# Side-chain replacements in an antibody Fv against a DUF433 protein

The target was a DUF433 domain-containing protein from Gloeobacterales.

Target sequence: MTNGRTPTAYRHIELTEDGQAILADSQIKVKQLAAEHTAWGSGPEALVGAHHPLTLAQILSALAYYYDHKEQLDSEIQSDQERTDQQRALQQQQPSPALEKLRALKAAQSIGQTEL

Starting Fv, numbered sequentially along each chain: VH: QVQLTESGPGLVAPSQSLSITCTVSGFSLTDYVLHWVRQPPGKGLEWLVVINLLGTTAYNSALKSRLSISKDNSKSQVFLKMNSLQTDDTAMYYCARALEMDYWGQGTTLTVSS VL: DIELTQSPATLSVTPGDSVSLSCRASQSVNKALHWYQQKSHESPRLLIKYGSKSVSGIPSRFSGSGSGTDFTLSINSVETEDFGMYFCQQDRNFIATFGGGTKLEIK

This is the structural model for those sequences.
Amino acid sequence: MTNGRTPTAYRHIELTEDGQAILADSQIKVKQLAAEHTAWGSGPEALVGAHHPLTLAQILSALAYYYDHKEQLDSEIQSDQERTDQQRALQQQQPSPALEKLRALKAAQSIGQTEL
Amino acid sequence: QVQLTESGPGLVAPSQSLSITCTVSGFSLTDYVLHWVRQPPGKGLEWLVVINLLGTTAYNSALKSRLSISKDNSKSQVFLKMNSLQTDDTAMYYCARALEMDYWGQGTTLTVSS
Amino acid sequence: DIELTQSPATLSVTPGDSVSLSCRASQSVNKALHWYQQKSHESPRLLIKYGSKSVSGIPSRFSGSGSGTDFTLSINSVETEDFGMYFCQQDRNFIATFGGGTKLEIK
């Protein structure tokens, strides 16, 4: 089970069976750290601060892997964000029971009004 | 020479809207997040909102219904809007950059008074 | 929301004293905690970042320690220019909060 991981040339970085780059000890995905880095401007100090007990060496290895695979990982991060945005939009299109009751009440009020 | 400069209306009547602008120089809004923080006279600091490099936002939950933030990267400007102002919204309003807020503007005073 | 509780609210000291200011978080912020000084009529100034990291241009008499929920700002040998307000701030999960502040005043 743990043997499904492939080492990389980057200390601390392994690939899962699905080809996902992770920090071996914590299993945190490199693309998660990269997404934080690119969206929030989180440098190594900020990433260490947010992900205790990760070390600076682990964070720097993850960022090195990211920058060497930047095109691929940026594309994956963007695809993940687009999928999340689509799911969020679909949830917002499903009105809540309370909103449906309000809409029904407003519709009843509009039918009762005669416009001249 | 990193600089942040807030500009706003100074005095506003209750129930009106605040619009204030943070103009930045010495860095790009594509590289740093921008916060709005306020301070009522003689009181502490209250965080309001952040906009990140990609335009994603996070708001103070108590104020979220009244706040919006946007930015124009090409103009180096970040905009704060607050609706339904009340007298307890009277404060100094600051913009600050980065998660650790390493640079702050001088602030702009908003007074909400009848 | 993560609450930050600063203590004491006021600290009266003589120049040359060494002091410690406390910031306690309601839940762990790891090391995503920063300290600011605000002198009268000025904007806040970043003193210490990520619990204990130095900031360029800040005197070495300022130091920070802690992680998780308990953080300390230390000022070794307070100078007259150090009097003012001190705030802690966290940004764990990218939503920031400030502590209520500690006033450092001359005795």
């Amino acid at each position: 089970m743990t043997n499904g991981r492939t080492p990389t040339a980057y200390r601390h970085i392994e690939l899962t069976e699905d080809g996902q780059a992770i920090l071996a000890d914590s299993q945190i995905k490199v693309k998660q750290l990269a997404a934080e880095h690119t969206a929030w401007g989180s440098g190594p100090e900020a990433l260490v601060g947010a992900h205790h007990p990760l070390t600076l060496a682990q964070i720097l290895s993850a960022l090195a892997y990211y920058y060497d695979h930047k095109e691929q990982l940026d594309s994956e991060i963007q695809s993940d964000q687009e999928r999340t945005d689509q799911q969020r939009a679909l949830q917002q299109q499903q009105p809540s029971p309370a909103l449906e009751k309000l809409r029904a009440l407003k519709a009843a009020q509009s039918i009762g009004q005669t416009e001249l | 020479q990193v600089q942040l400069t807030e500009s706003g209306p100074g005095l506003v009547a209750p129930s009106q809207s605040l619009s204030i602008t943070c103009t930045v120089s010495g860095f790009s809004l594509t590289d740093y997040v921008l916060h709005w923080v306020r301070q009522p006279p003689g009181k502490g600091l209250e965080w309001l909102v952040v906009i990140n490099l990609l335009g994603t936002t996070a708001y103070n939950s108590a104020l979220k219904s009244r706040l919006s933030i946007s930015k124009d990267n090409s103009k180096s400007q970040v905009f704060l809007k607050m609706n339904s102002l009340q007298t307890d919204d009277t404060a100094m309003y600051y913009c600050a950059r980065a998660l650790e807020m390493d640079y702050w503007g001088q602030g702009t005073t908003l007074t909400v008074s009848s | 929301d993560i609450e930050l509780t600063q203590s004491p609210a006021t600290l009266s000291v003589t120049p040359g004293d060494s002091v410690s200011l406390s910031c306690r978080a309601s839940q762990s912020v790891n090391k995503a905690l920063h300290w600011y000084q605000q002198k009268s009529h000025e904007s806040p100034r970043l003193l210490i970042k990520y619990g204990s990291k130095s900031v360029s241009g800040i005197p070495s008499r300022f130091s920070g320690s802690g992680s998780g929920t308990d953080f300390t700002l230390s000022i070794n040998s307070v100078e007259t220019e150090d009097f003012g307000m001190y705030f802690c701030q966290q940004d764990r999960n990218f939503i920031a909060t400030f502590g209520g502040g500690t006033k450092l005043e001359i005795k």

All structures, and all effects of replacements on binding, were computed rather than measured.

(1) The framework replacement light-chain K49Y was predicted to be harmful. The lysine had formed a salt bridge with target E45, and the variant could not be placed reliably on the target. Loss of the charge pair, which a neutral tyrosine cannot supply, was the likely cause.

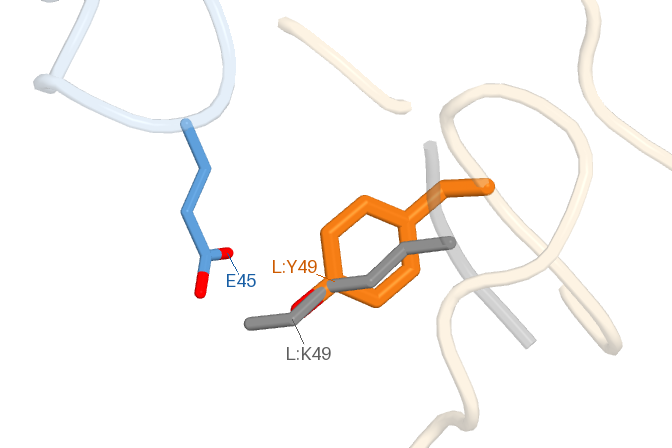
Light-chain K49Y near target E45, with the old side chain gray, the new one orange and the target blue. In every panel, a dashed line is a polar contact in that particular model; the text follows the consensus of the predictions, so the two can differ.

(2) Heavy-chain V33P and L54Y together had a strongly negative predicted effect. In the parent, the valine lay against target W40 and the leucine against target A39; the variant had no dependable binding geometry. Proline may have distorted CDR-H1, or tyrosine may have crowded the CDR-H2 contact, but this step did not separate them.

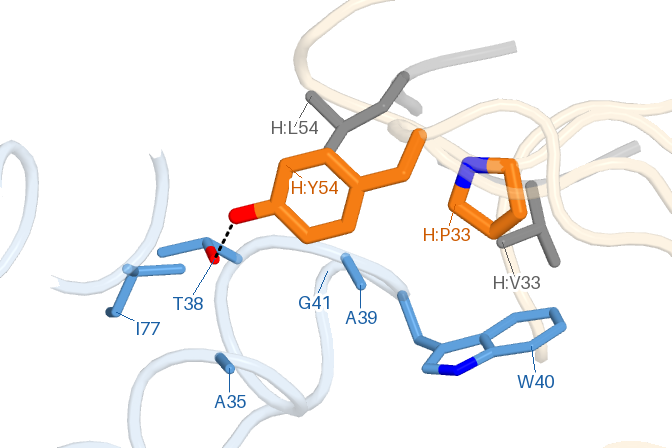
Heavy-chain V33P and L54Y, with target residues including A39, W40 and G41.

(3) Combining heavy-chain L99W with light-chain N30Y was predicted to be very harmful. The leucine had touched target W40, while the asparagine had hydrogen-bonded to the backbone of target A50 and rested against target H52. The variant's placement was uncertain, so poor accommodation of the larger rings remained an inference.

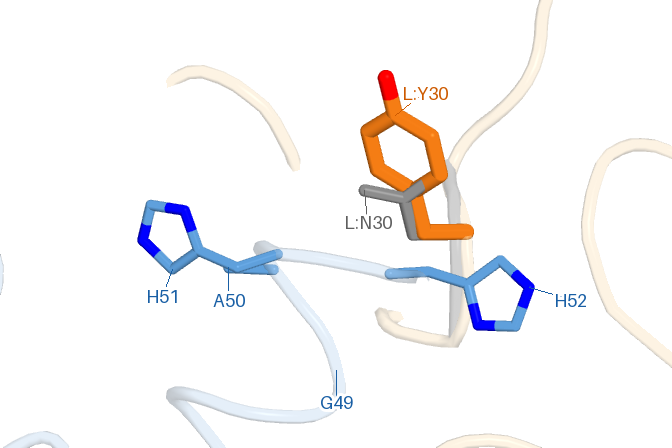
Light-chain N30Y laid onto the parent's pose, beside target G49 to H52.

(4) For heavy-chain L99A alone, the predicted effect was strongly negative. Alanine removed most of a CDR-H3 side chain that had met target W40, and no reliable complex emerged. The leucine's bulk probably filled space beside the tryptophan or supported the surrounding loops.

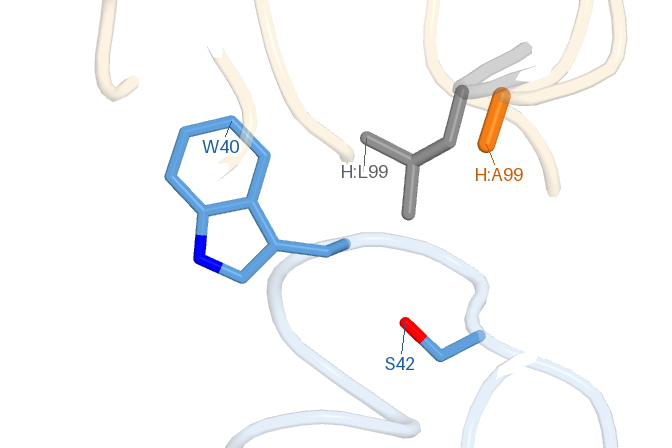
Heavy-chain L99A with target W40 and S42.

(5) Light-chain K31L, K53L and I95L were jointly predicted to be very helpful, and this variant became the parent. Light-chain L31 kept the backbone-to-backbone hydrogen bond with target G49 and added close contact with that glycine. Light-chain L53 settled against target E45, which the lysine had only grazed, whereas light-chain position 95 made no lasting contact before or after. Closer nonpolar packing along the target helix plausibly explained the gain, although no single replacement could be credited.

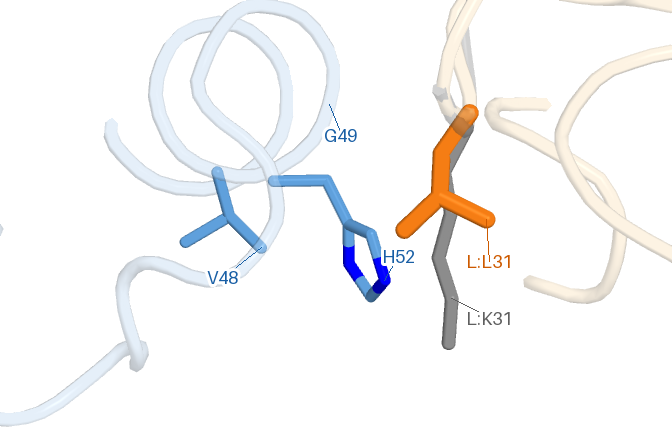
Light-chain K31L with target V48, G49 and H52.

(6) Heavy-chain N52S and L53D, with light-chain F94L, had a strongly negative predicted effect. Both heavy-chain residues had hydrogen-bonded to the backbone of target A39, and all three residues had contacted target W40. No trustworthy arrangement was found for the variant. Smaller side chains and a new carboxylate may have spoiled the largely nonpolar enclosure of the tryptophan.

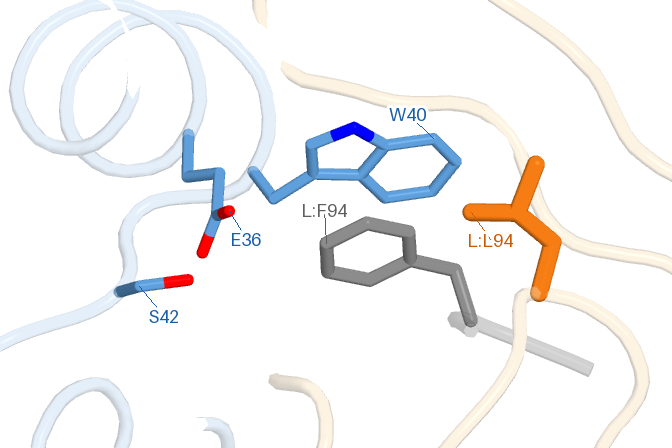
Light-chain F94L superimposed on the parent's pose, with target E36, W40 and S42.

(7) Heavy-chain D31K was predicted to be harmless but offered no gain, so the parent was retained. Aspartate and lysine each only brushed target G41, which probably explained why reversing the charge mattered so little.

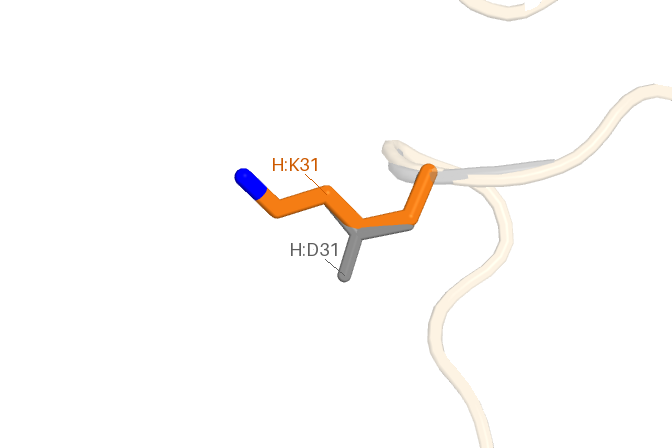
Heavy-chain D31K, with no target residue close enough to be drawn.

(8) The predicted effect of light-chain K49N was strongly negative. The salt-bridge partner of target E45 was removed, and the binding geometry became uncertain. Together with step 1, this suggested that the site needed lysine's charge and reach, which neither an aromatic ring nor a short amide reproduced.

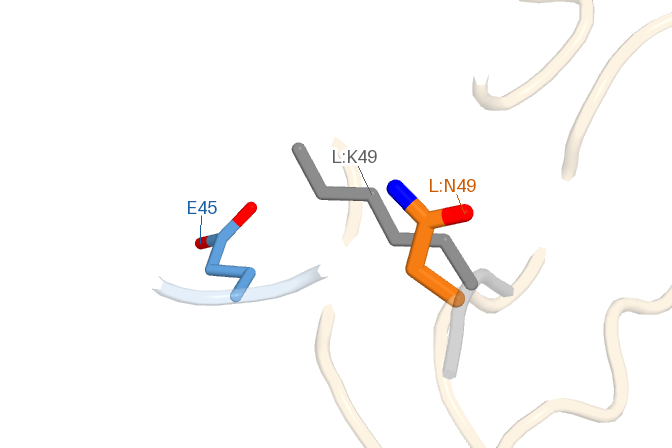
Light-chain K49N laid onto the parent's pose, near target E45.

(9) Heavy-chain A58R with light-chain N30K was predicted to be helpful, and both were carried forward. The arginine reached target W40, where alanine had made no persistent contact. At light-chain position 30, the hydrogen bond moved from the backbone of target A50 to that of H52, and contact with target H51 appeared. The longer side chains seemed to extend the interface, but their separate contributions were unknown.

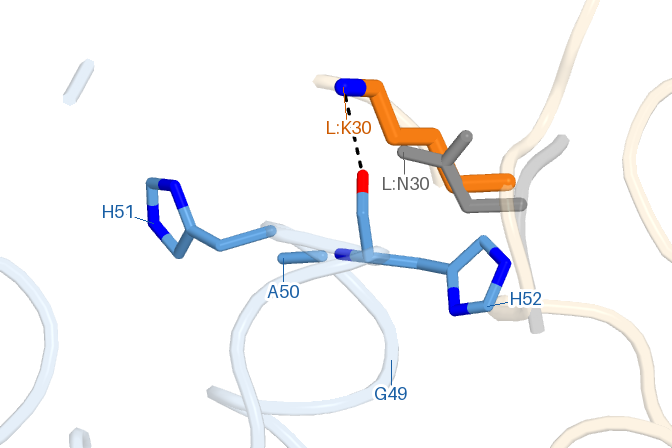
Light-chain N30K with target G49, A50, H51 and H52.

(10) Light-chain A32L had a positive predicted effect and entered the parent. Alanine had scarcely reached target G49, whereas leucine fitted against both G49 and A50. Heavy-chain L99 also regained contact with target W40. Glycine and alanine leave a shallow surface on a helix, and the larger nonpolar side chain probably filled the space above it.

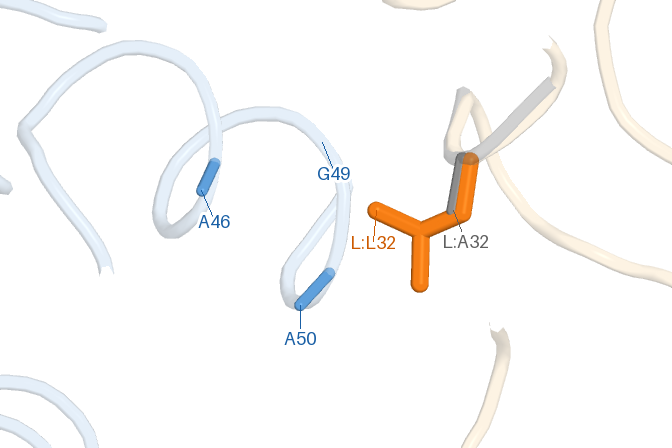
Light-chain A32L with target A46, G49 and A50, the old binder laid onto the new pose.

(11) Heavy-chain T56E, combined with light-chain L32N and R92D, was predicted to be harmful. Light-chain N32 exchanged the leucine's packing for a hydrogen bond to the backbone of target A50. Light-chain K30 now leaned on target A50 instead of H52, and heavy-chain L99 lost target W40. Heavy-chain position 56 stayed marginal, and light-chain position 92 still lacked a stable contact. The altered CDR-L1 packing was the likeliest cause, though it was not isolated.

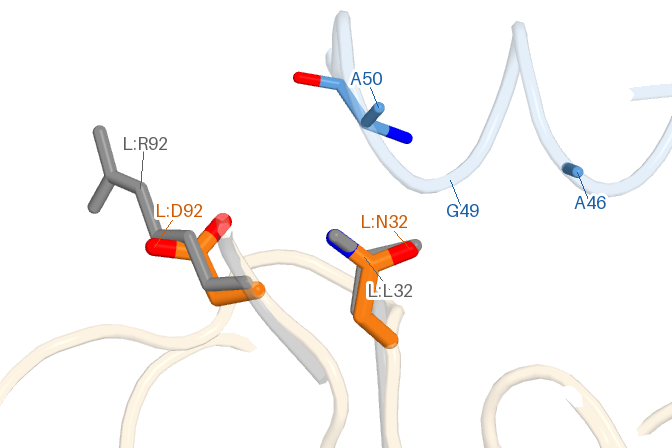
Light-chain L32N and R92D with target A46, G49 and A50.

(12) The predicted effect of heavy-chain D31K plus T56E was neutral, and neither was kept. The lysine skimmed target G41, as aspartate had, and the glutamate made only glancing contact with target A39, W40 and Q81. This tolerance pointed to the light-chain replacements as the source of the loss in step 11.

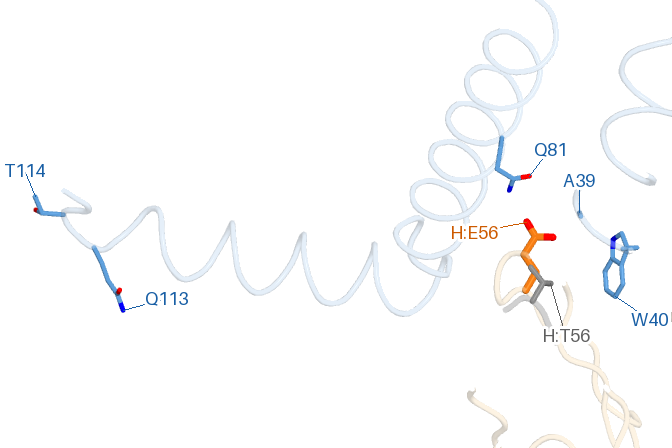
Heavy-chain T56E with target residues including A39, W40 and Q81.

(13) Pairing heavy-chain V33E with light-chain Y50F was predicted to be very harmful. The valine had bordered target W40 and the tyrosine had covered target E45 and A46, but the variant's contacts could not be assigned reliably. Burying a charge beside the tryptophan seemed more costly than losing a hydroxyl, although this step alone could not show it.

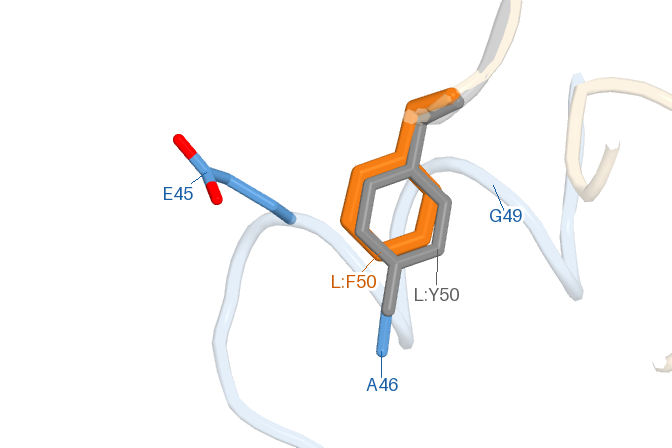
Light-chain Y50F superimposed on the parent's pose, with target E45, A46 and G49.

(14) Heavy-chain M101L was predicted to be harmless, and the parent stayed unchanged. Neither side chain engaged the target consistently. The contact between heavy-chain L99 and target W40 disappeared without evident cost, suggesting that step 4 had reflected more than the loss of that contact.

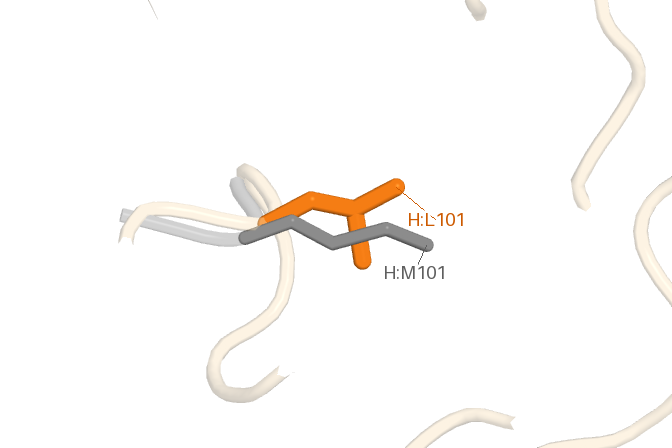
Heavy-chain M101L, with no target residue near enough to show.

(15) Light-chain L32M and Y50F together had a neutral predicted effect and were not adopted. Methionine preserved the contacts with target G49 and A50, and phenylalanine those with target E45 and A46, although heavy-chain L99 again lost target W40. The tyrosine hydroxyl thus appeared dispensable, making heavy-chain V33E the more probable cause of the loss in step 13.

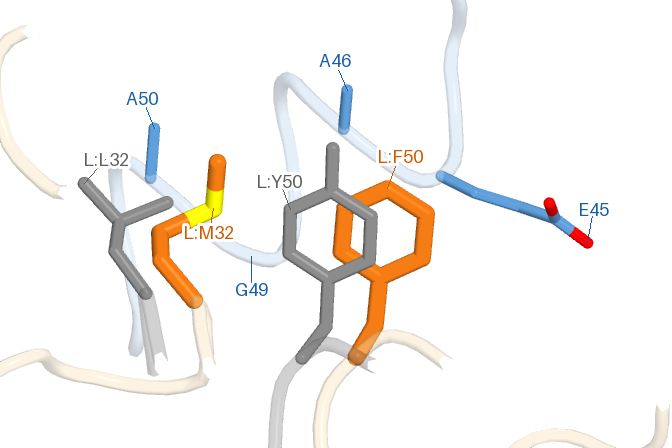
Light-chain L32M and Y50F with target E45, A46, G49 and A50.

(16) Heavy-chain L54M was predicted to be harmless but brought no advantage and was not retained. Methionine met target A39 as leucine had, while the binding orientation shifted. Either nonpolar side chain apparently suited this small methyl-bearing patch.

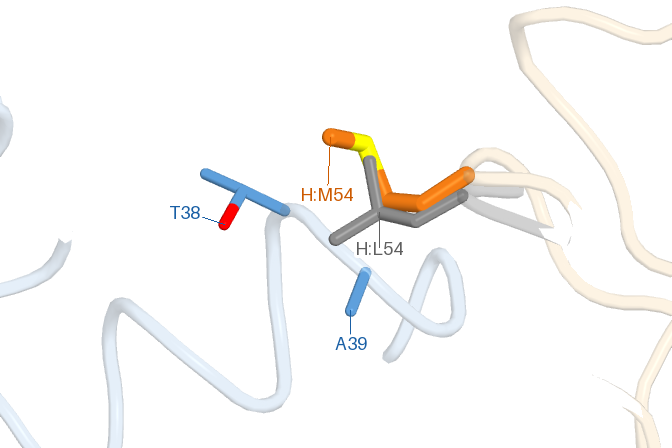
Heavy-chain L54M with target T38 and A39.

The best design was the one from step 10, which carried heavy-chain A58R and light-chain N30K, K31L, A32L, K53L and I95L. It was predicted to bind far better than the starting Fv, and its interface was modelled with confidence.

Final Fv: VH: QVQLTESGPGLVAPSQSLSITCTVSGFSLTDYVLHWVRQPPGKGLEWLVVINLLGTTRYNSALKSRLSISKDNSKSQVFLKMNSLQTDDTAMYYCARALEMDYWGQGTTLTVSS VL: DIELTQSPATLSVTPGDSVSLSCRASQSVKLLLHWYQQKSHESPRLLIKYGSLSVSGIPSRFSGSGSGTDFTLSINSVETEDFGMYFCQQDRNFLATFGGGTKLEIK

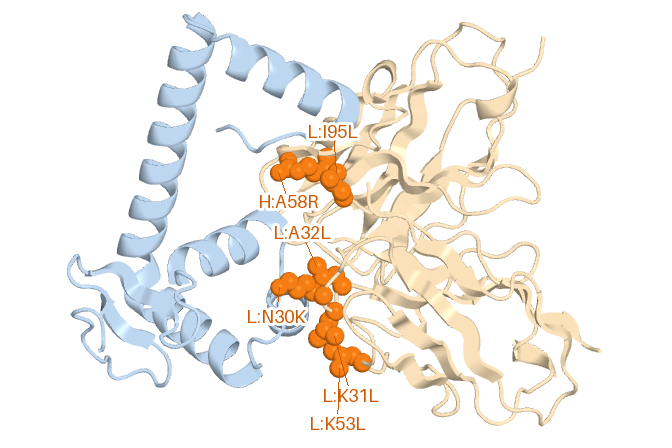
The final complex, with the target pale blue, the binder pale orange and side chains that differ from the start as orange spheres.

Overall, the predictions favored a binder that enclosed target W40 and covered the nearby stretch from E45 to H52. The enclosure was largely nonpolar, formed by heavy-chain V33, V50, L53 and L99 and light-chain F94, with the long side chain of heavy-chain R58 alongside. Heavy-chain N52 and the backbone of heavy-chain L53 hydrogen-bonded to the backbone of target A39, and heavy-chain position 54 accepted leucine or methionine.

In the light chain, the predictions favored lysine at position 49 to pair with target E45, an aromatic ring at 50, and leucine or methionine at 32 over target G49 and A50. Light-chain L31 and L53, and K30 reaching the backbone of target H52, were favored as parts of combined replacements. Charge changes at heavy-chain positions 31 and 56 made little predicted difference. The clearest changes to avoid were removing the charge of light-chain K49 and shrinking heavy-chain L99 to alanine. With less certainty, the combined steps also argued against proline or acidic residues in the enclosure of target W40, bulky rings at heavy-chain 54 and 99 or light-chain 30, and a short polar side chain at light-chain 32.